# Interface edits in a nanobody against a protein adenylyltransferase

The target was a protein adenylyltransferase.

Target sequence: MQLKKIKEILKKHENELREKFGIREIMIFGSTVRGEATEKSDVDILAEFEKDISLLDLVKAELYISRLLGIKVDLIPKEDLREELKDRILREAVPI

Starting nanobody, numbered sequentially along the chain rather than by an antibody scheme: EVQLVESGGGLVQAGGSLRLFCAASGFTVSNFDMAWLRQAPGKRREWVALIGSSGELLYAKSVKDRFTISRDNAKNTVSLQMNSLKPEDTAIYFCAKGRDRNGDGSISWGQGTQVTVSS

Predicted complex (target, then binder):
Amino acid sequence: MQLKKIKEILKKHENELREKFGIREIMIFGSTVRGEATEKSDVDILAEFEKDISLLDLVKAELYISRLLGIKVDLIPKEDLREELKDRILREAVPI
Amino acid sequence: EVQLVESGGGLVQAGGSLRLFCAASGFTVSNFDMAWLRQAPGKRREWVALIGSSGELLYAKSVKDRFTISRDNAKNTVSLQMNSLKPEDTAIYFCAKGRDRNGDGSISWGQGTQVTVSS
């Protein structure tokens, strides 16, 4: 799925994602942003949450977003980025 | 020190079963959300099953009705019963611990156990 389409779907549901999961900011990174994704590629999403998120709620959010996009999603809280990857990922990540 | 040690992996024929175990130390498993994730070669990791600290159960669509996550509080272990295994279930399986209820700490994983399902 192309980056433009993913942005459109996620932007359409932005208020719902905030209300259901406390997601304040959504960014896309990885192969989707680099133009290397295929129709079956997973989508890497970086999210900032209004409150610390439990593992249960994180998994629920990931499943919900995967359903919206119809593809597998790897949802990563911004606070959980490992320090050694942080600069690269934040440099390439694009907001919706 | 928080440690998670997975075991029970191996080679199994399609349609077969395996039971994975996660031995936890340094924390009490019932106080945390616990999960199983998996990663196939060249793929990103994906969650498989979760048991919440309050007992809520979640399963990925691809494993629902075939896999069962459970917790043994007396042994401080989490297990994953995997039935009707398919070649696409082949992966390294990881046990994961969530953060505490205040959001402190980070999600922790073990070293993983290999599951290989042959046709």

All structures and effects on binding were predicted computationally, and none was measured.

## Design 1: E56S

The edit E56S, in the binder's CDR2, ranked worse than the starting nanobody. Binder Glu56 had rested against target Leu56 and formed a salt bridge with target Lys60. Serine is short and uncharged, so loss of that pairing was a likely cause, although the variant could not be placed reliably on the target. The starting sequence remained the running best.

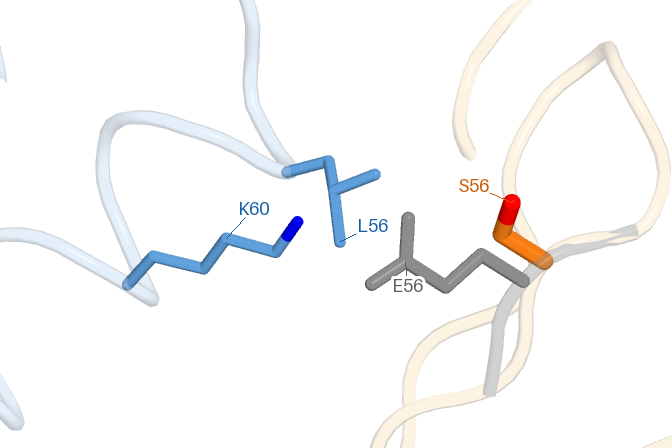
The E56S edit, with the old side chain in gray, the new one in orange, and target Leu56 and Lys60 in blue. In every panel, a dashed line is a polar contact in that particular model; the text follows the consensus of the predictions, so the two can differ.

## Design 2: L50I+D100N

Combining L50I in CDR2 with D100N in CDR3 gave a design that ranked better. Binder Leu50 had lain against target Leu55, Leu56 and Val59, a hydrophobic patch on a helix, and the equally nonpolar isoleucine kept the contacts with Leu56 and Val59. Binder position 100 made no consistent contact as either aspartate or asparagine. The contacts did not explain the gain, and neither edit could be credited alone. Both were carried forward.

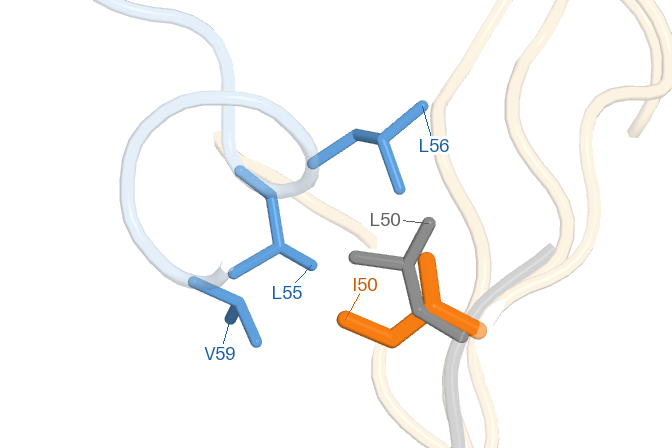
The L50I edit beside target Leu55, Leu56 and Val59.

## Design 3: E56F+N102R

With E56F in CDR2 and N102R in CDR3, the design ranked far worse than the running best, and both edits were dropped. No dependable arrangement of the complex emerged. Phenylalanine could not reproduce the glutamate's salt bridge to target Lys60, whereas binder Asn102 had no stable contact to lose. This made E56F the likelier cause, but harm from the added arginine could not be excluded.

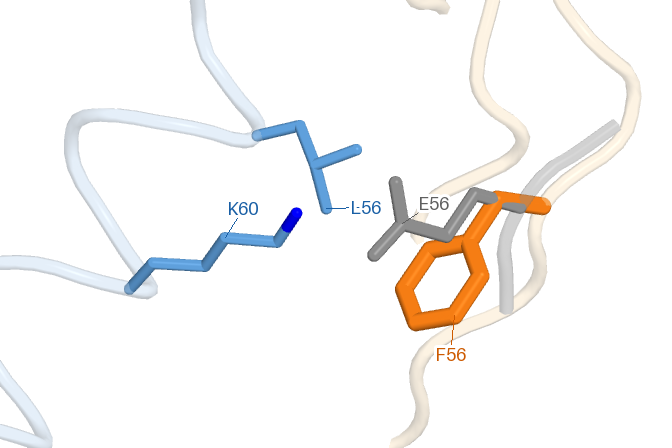
The E56F edit with target Leu56 and Lys60.

## Design 4: E56W

On its own, E56W ranked far worse and was discarded. The binder's position became uncertain, so no contacts could be assigned to the tryptophan. An indole ring might in principle cover target Leu56, but it offers no negative charge to target Lys60. The drop was larger than with serine, suggesting that nonpolar bulk added a penalty to the loss of the salt bridge.

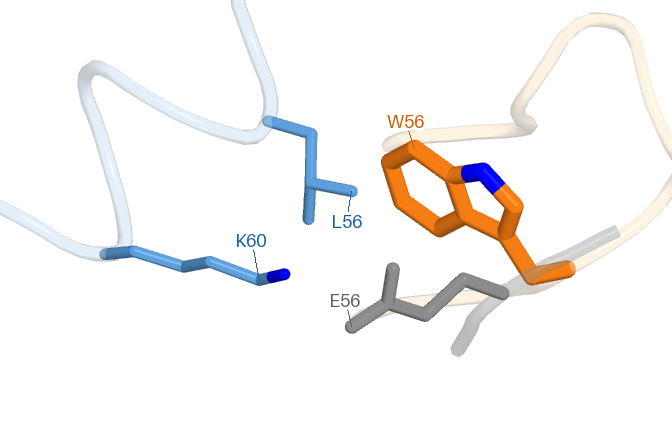
The E56W edit near target Leu56 and Lys60.

## Design 5: G52L

The CDR2 edit G52L ranked worse, leaving the running best unchanged. Binder Gly52 had only grazed target Leu56, and the leucine variant gave no trustworthy placement. A side chain here may have crowded the target helix or disturbed a loop shape that depended on the flexibility of glycine.

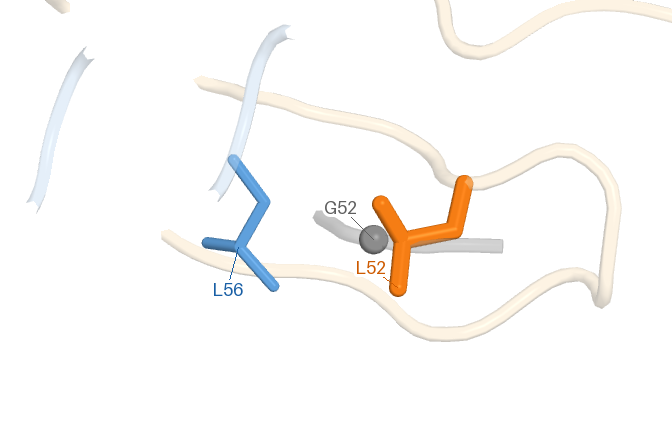
The G52L edit next to target Leu56.

## Design 6: L58V

A worse ranking followed L58V in CDR2, and the edit was not kept. Binder Leu58 had spanned target Leu56, Val59 and Leu63, whereas valine reached only Leu56. Elsewhere, binder Ile50 lost its contact with target Leu56 and binder Arg99 lost its hydrogen bond to the backbone of target Ile53, although binder Trp47 gained one to target Glu62. Valine was probably too short to cover this nonpolar face of the helix.

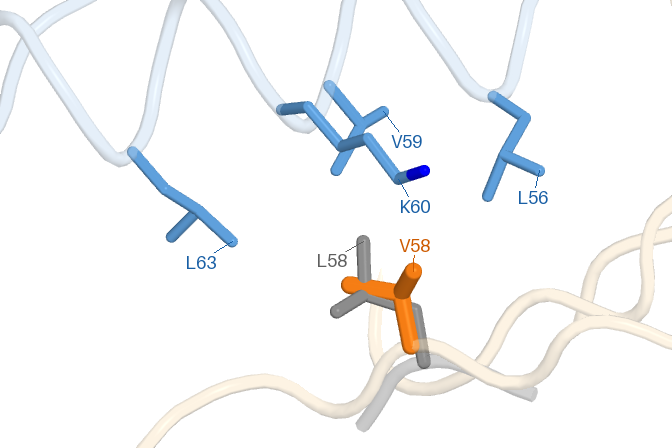
The L58V edit with target Leu56, Val59, Lys60 and Leu63.

## Design 7: D33T

In CDR1, D33T ranked far worse than the running best and was set aside. Binder Asp33 had hydrogen-bonded to the backbone of target Leu55 and Leu56 while leaning on Leu55. Backbone amides at the start of a helix lack their usual partners, and a carboxylate suits them well. Neutral threonine probably could not fill this capping role, though its complex was too uncertain to show contacts.

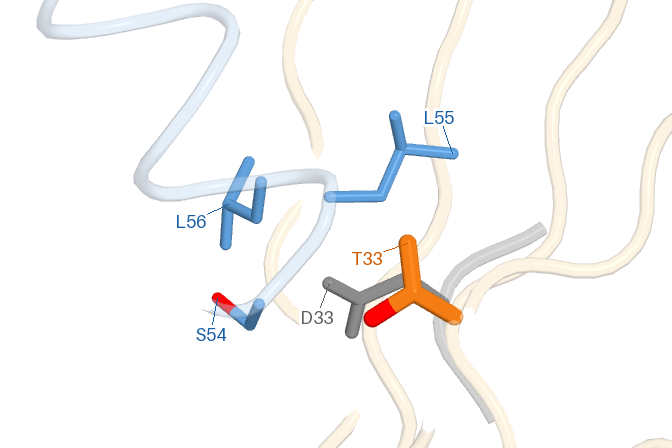
The D33T edit beside target Ser54, Leu55 and Leu56.

## Design 8: D33I

The design carrying D33I ranked far worse, and the aspartate was retained. The prediction did not settle on a placement for the binder. Isoleucine might seem a match for target Leu55 and Leu56, but its side chain cannot accept hydrogen bonds from their backbone. Those polar contacts appeared to matter more than added hydrophobic surface.

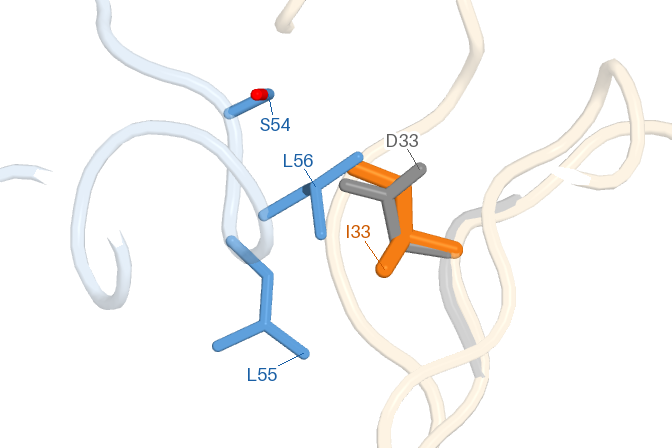
The D33I variant laid onto the earlier design's pose, with target Ser54, Leu55 and Leu56.

## Design 9: G98L

Introducing G98L into CDR3 produced a far worse ranking, so the running best stood. Binder Gly98 had made only marginal contact with target Leu55, and with leucine the binder could not be positioned with confidence. This particular side chain may have sat poorly at the base of the loop, but the contacts gave no clear reason.

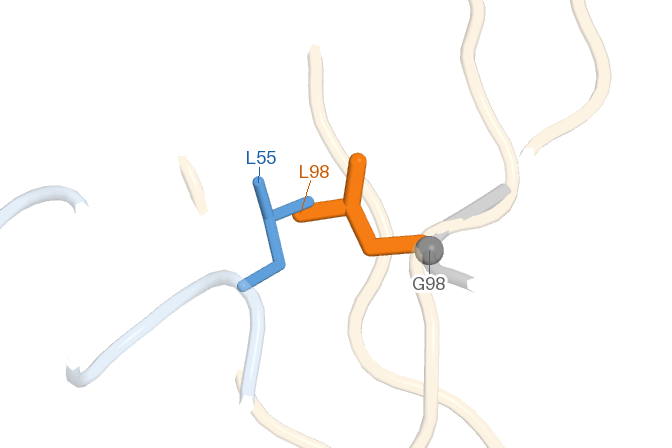
The G98L variant superimposed on the earlier design's pose, near target Leu55.

## Design 10: G98Y

The edit G98Y ranked about level with the running best and was not adopted. Tyrosine settled against target Leu55, which glycine had merely brushed. Binder Ile50 also reached Leu55 and binder Trp47 gained a hydrogen bond to target Glu62, but binder Arg99 lost its bond to the backbone of target Ile53. These changes may have offset one another. Because tyrosine was tolerated, size alone could not explain the result with leucine.

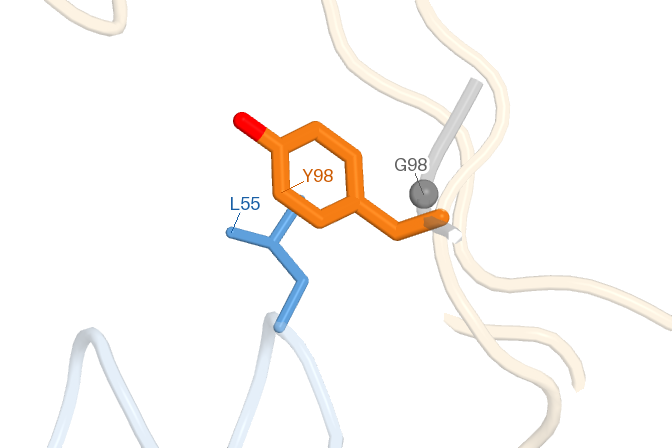
The G98Y edit with target Leu55.

## Design 11: D33V

With D33V in CDR1, the design ranked far worse and was rejected. Valine has no polar group to replace the aspartate's hydrogen bonds to the backbone of target Leu55 and Leu56, and no reliable complex was obtained. Threonine, isoleucine and valine together pointed to a need for the carboxylate. All three are branched at the beta carbon, however, so their shape may also have contributed.

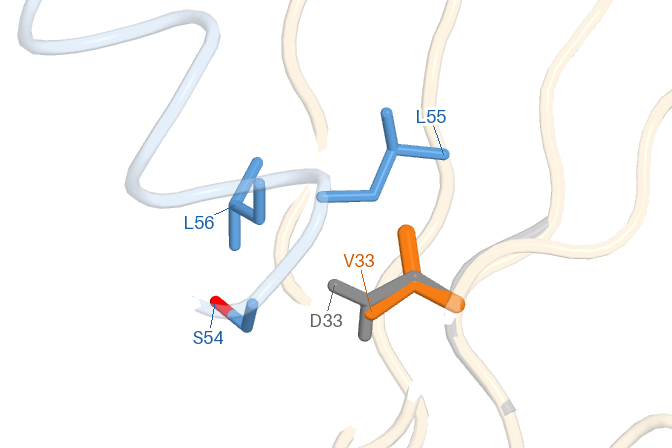
The D33V variant laid onto the earlier design's pose, alongside target Ser54, Leu55 and Leu56.

## Design 12: E56N+R99N

The pair E56N+R99N, in CDR2 and CDR3, ranked worse, and neither edit was kept. Binder Asn56 only skimmed target Leu56 and lacked the salt bridge to target Lys60. Binder Arg99 had bonded to the backbone of target Ile53 and paired with target Asp80, whereas Asn99 made only glancing contact with target Ile53, Ser54 and Leu55. Each edit replaced a charged side chain with a shorter neutral one, which plausibly explained the decline, but their shares could not be separated.

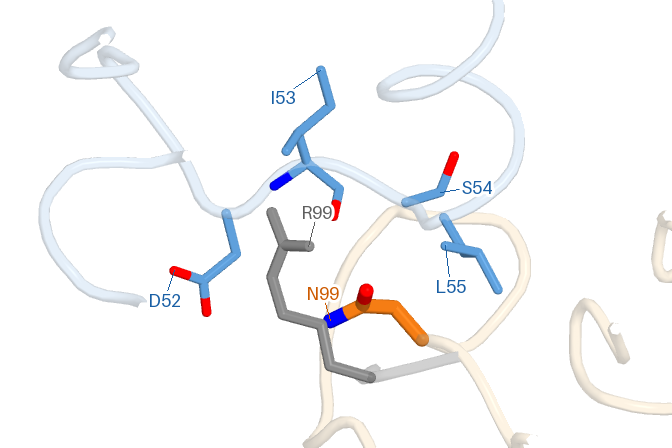
The R99N edit, with the old binder laid onto the new pose and target Asp52, Ile53, Ser54 and Leu55 drawn.

## Design 13: G103S

The CDR3 edit G103S ranked better and joined L50I+D100N in the running best. Neither glycine nor serine touched the target consistently at this position, although framework Trp47 of the binder gained a hydrogen bond to target Glu62. Serine allows fewer backbone conformations than glycine and may have steadied the loop, but no direct contact accounted for the gain.

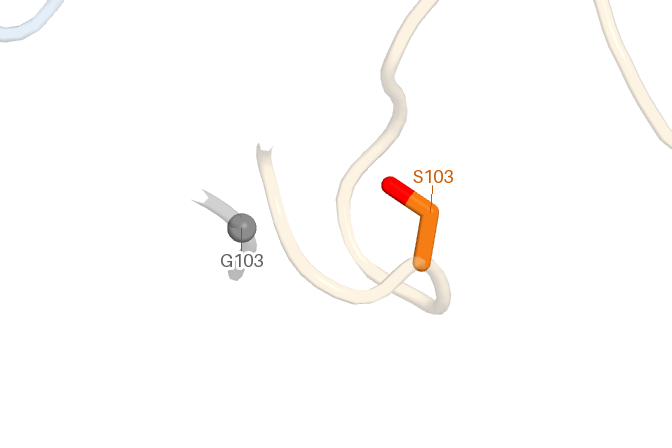
The G103S edit, with the old binder laid onto the new pose and no target residue close enough to be drawn.

## Design 14: G52W

Placing G52W in CDR2 made the design rank far worse, and the glycine stayed. Its light contact with target Leu56 gave way to a complex too uncertain to interpret. Tryptophan was more damaging than leucine had been, albeit in a slightly different background, which was consistent with there being little room at binder position 52.

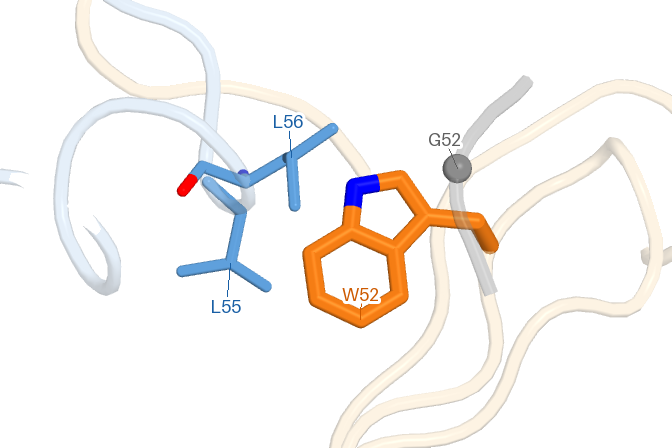
The G52W edit near target Leu55 and Leu56.

## Design 15: L58I

The ranking was essentially unchanged by L58I in CDR2, so the running best kept its leucine. Isoleucine preserved the contacts with target Leu56 and Val59 and met target Lys60 in place of Leu63. Binder Arg101 also gained a salt bridge with target Asp57. Set beside L58V, this suggested that the position needed enough nonpolar bulk and was less sensitive to where the side chain branched.

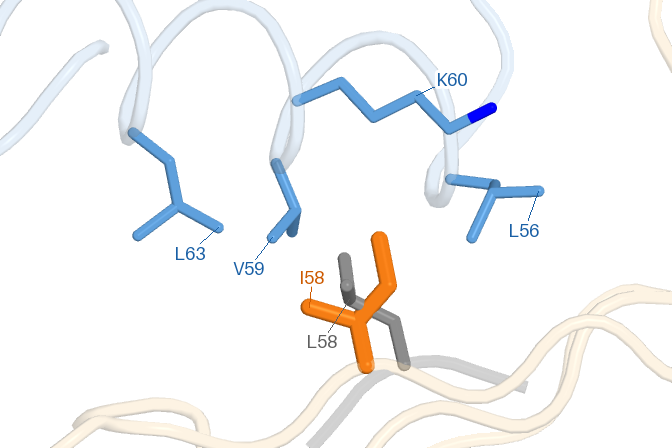
The L58I edit with target Leu56, Val59, Lys60 and Leu63.

## Design 16: D104Y

With D104Y in CDR3, the design ranked better and became the running best. Binder Asp104 had made no lasting contact. Tyrosine lay against target Phe29, Ile76 and Ile89, and its backbone formed a hydrogen bond with the backbone of target Arg82. The binder shifted on the target, and its Ile50 regained contact with target Leu55. The aromatic ring probably helped by engaging a hydrophobic patch that was ill suited to a charged aspartate.

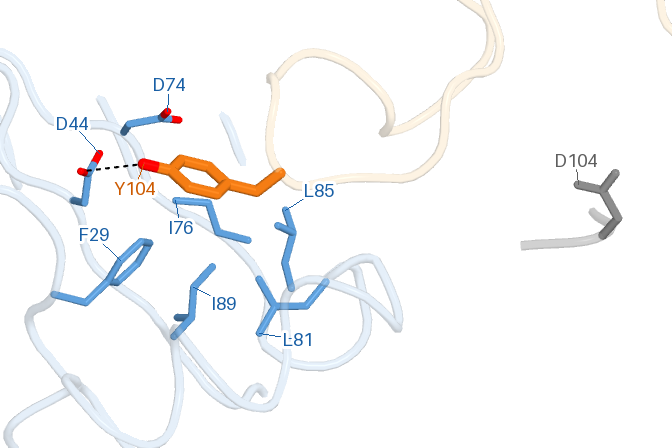
The D104Y edit, with the old binder laid onto the new pose, among target Phe29, Asp44, Asp74, Ile76, Leu81, Leu85 and Ile89.

## Design 17: E56L

The CDR2 edit E56L ranked far worse and was not carried forward. Leucine lost the glutamate's salt bridge with target Lys60 and scarcely reached target Leu56, so the charge was given up with no gain in hydrophobic contact. Every replacement tried here had removed the negative charge, and the designs with large nonpolar residues fared worst.

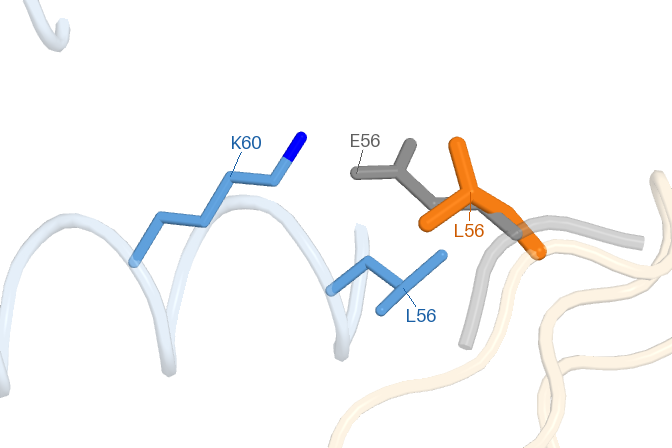
The E56L edit beside target Leu56 and Lys60.

## The best design and the target's preferences

The best design overall was design 16, which carried L50I+D100N+G103S+D104Y. It ranked far better than the starting nanobody, and its interface was predicted with moderate confidence.

Final sequence: EVQLVESGGGLVQAGGSLRLFCAASGFTVSNFDMAWLRQAPGKRREWVAIIGSSGELLYAKSVKDRFTISRDNAKNTVSLQMNSLKPEDTAIYFCAKGRNRNSYGSISWGQGTQVTVSS

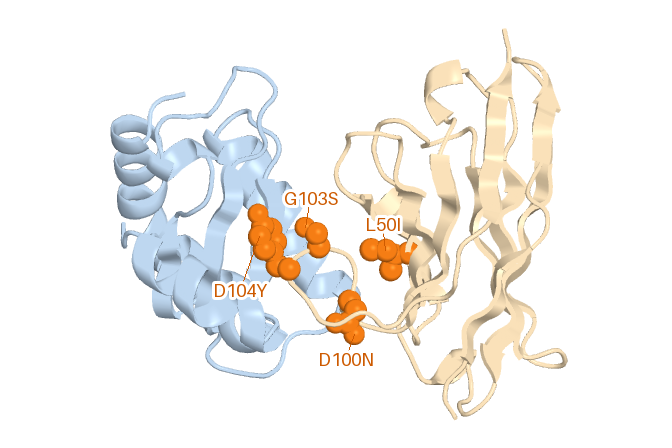
The whole final complex, with the target in pale blue, the binder in pale orange and the side chains that differ from the start as orange spheres.

The predictions favored nonpolar cover for the target helix bearing Leu55, Leu56, Val59 and Leu63, supplied by binder Trp47, Ile50 and either leucine or isoleucine at position 58. They also favored tyrosine at binder position 104, reaching the separate patch of target Phe29, Ile76 and Ile89. Serine was preferred to glycine at binder position 103, which in the final model made a backbone hydrogen bond with target Arg82.

Among polar residues, the clearest preferences were for binder Asp33 against the backbone at the start of the helix and binder Glu56 opposite target Lys60. Binder Arg99 bonded to the backbone of target Ile53 and paired with target Glu79 and Asp80, although it was never edited alone. Further modelled salt bridges, untested by any edit, joined binder Arg101 to target Glu62, binder Arg44 to target Asp44 and Asp74, and binder Glu46 to target Lys72.

In the binder, the predictions disfavored neutral branched residues at position 33, uncharged and especially bulky nonpolar residues at 56, large replacements for Gly52, valine at 58 and leucine at 98. They favored keeping the charged contacts around the target helix while extending hydrophobic contact from CDR3.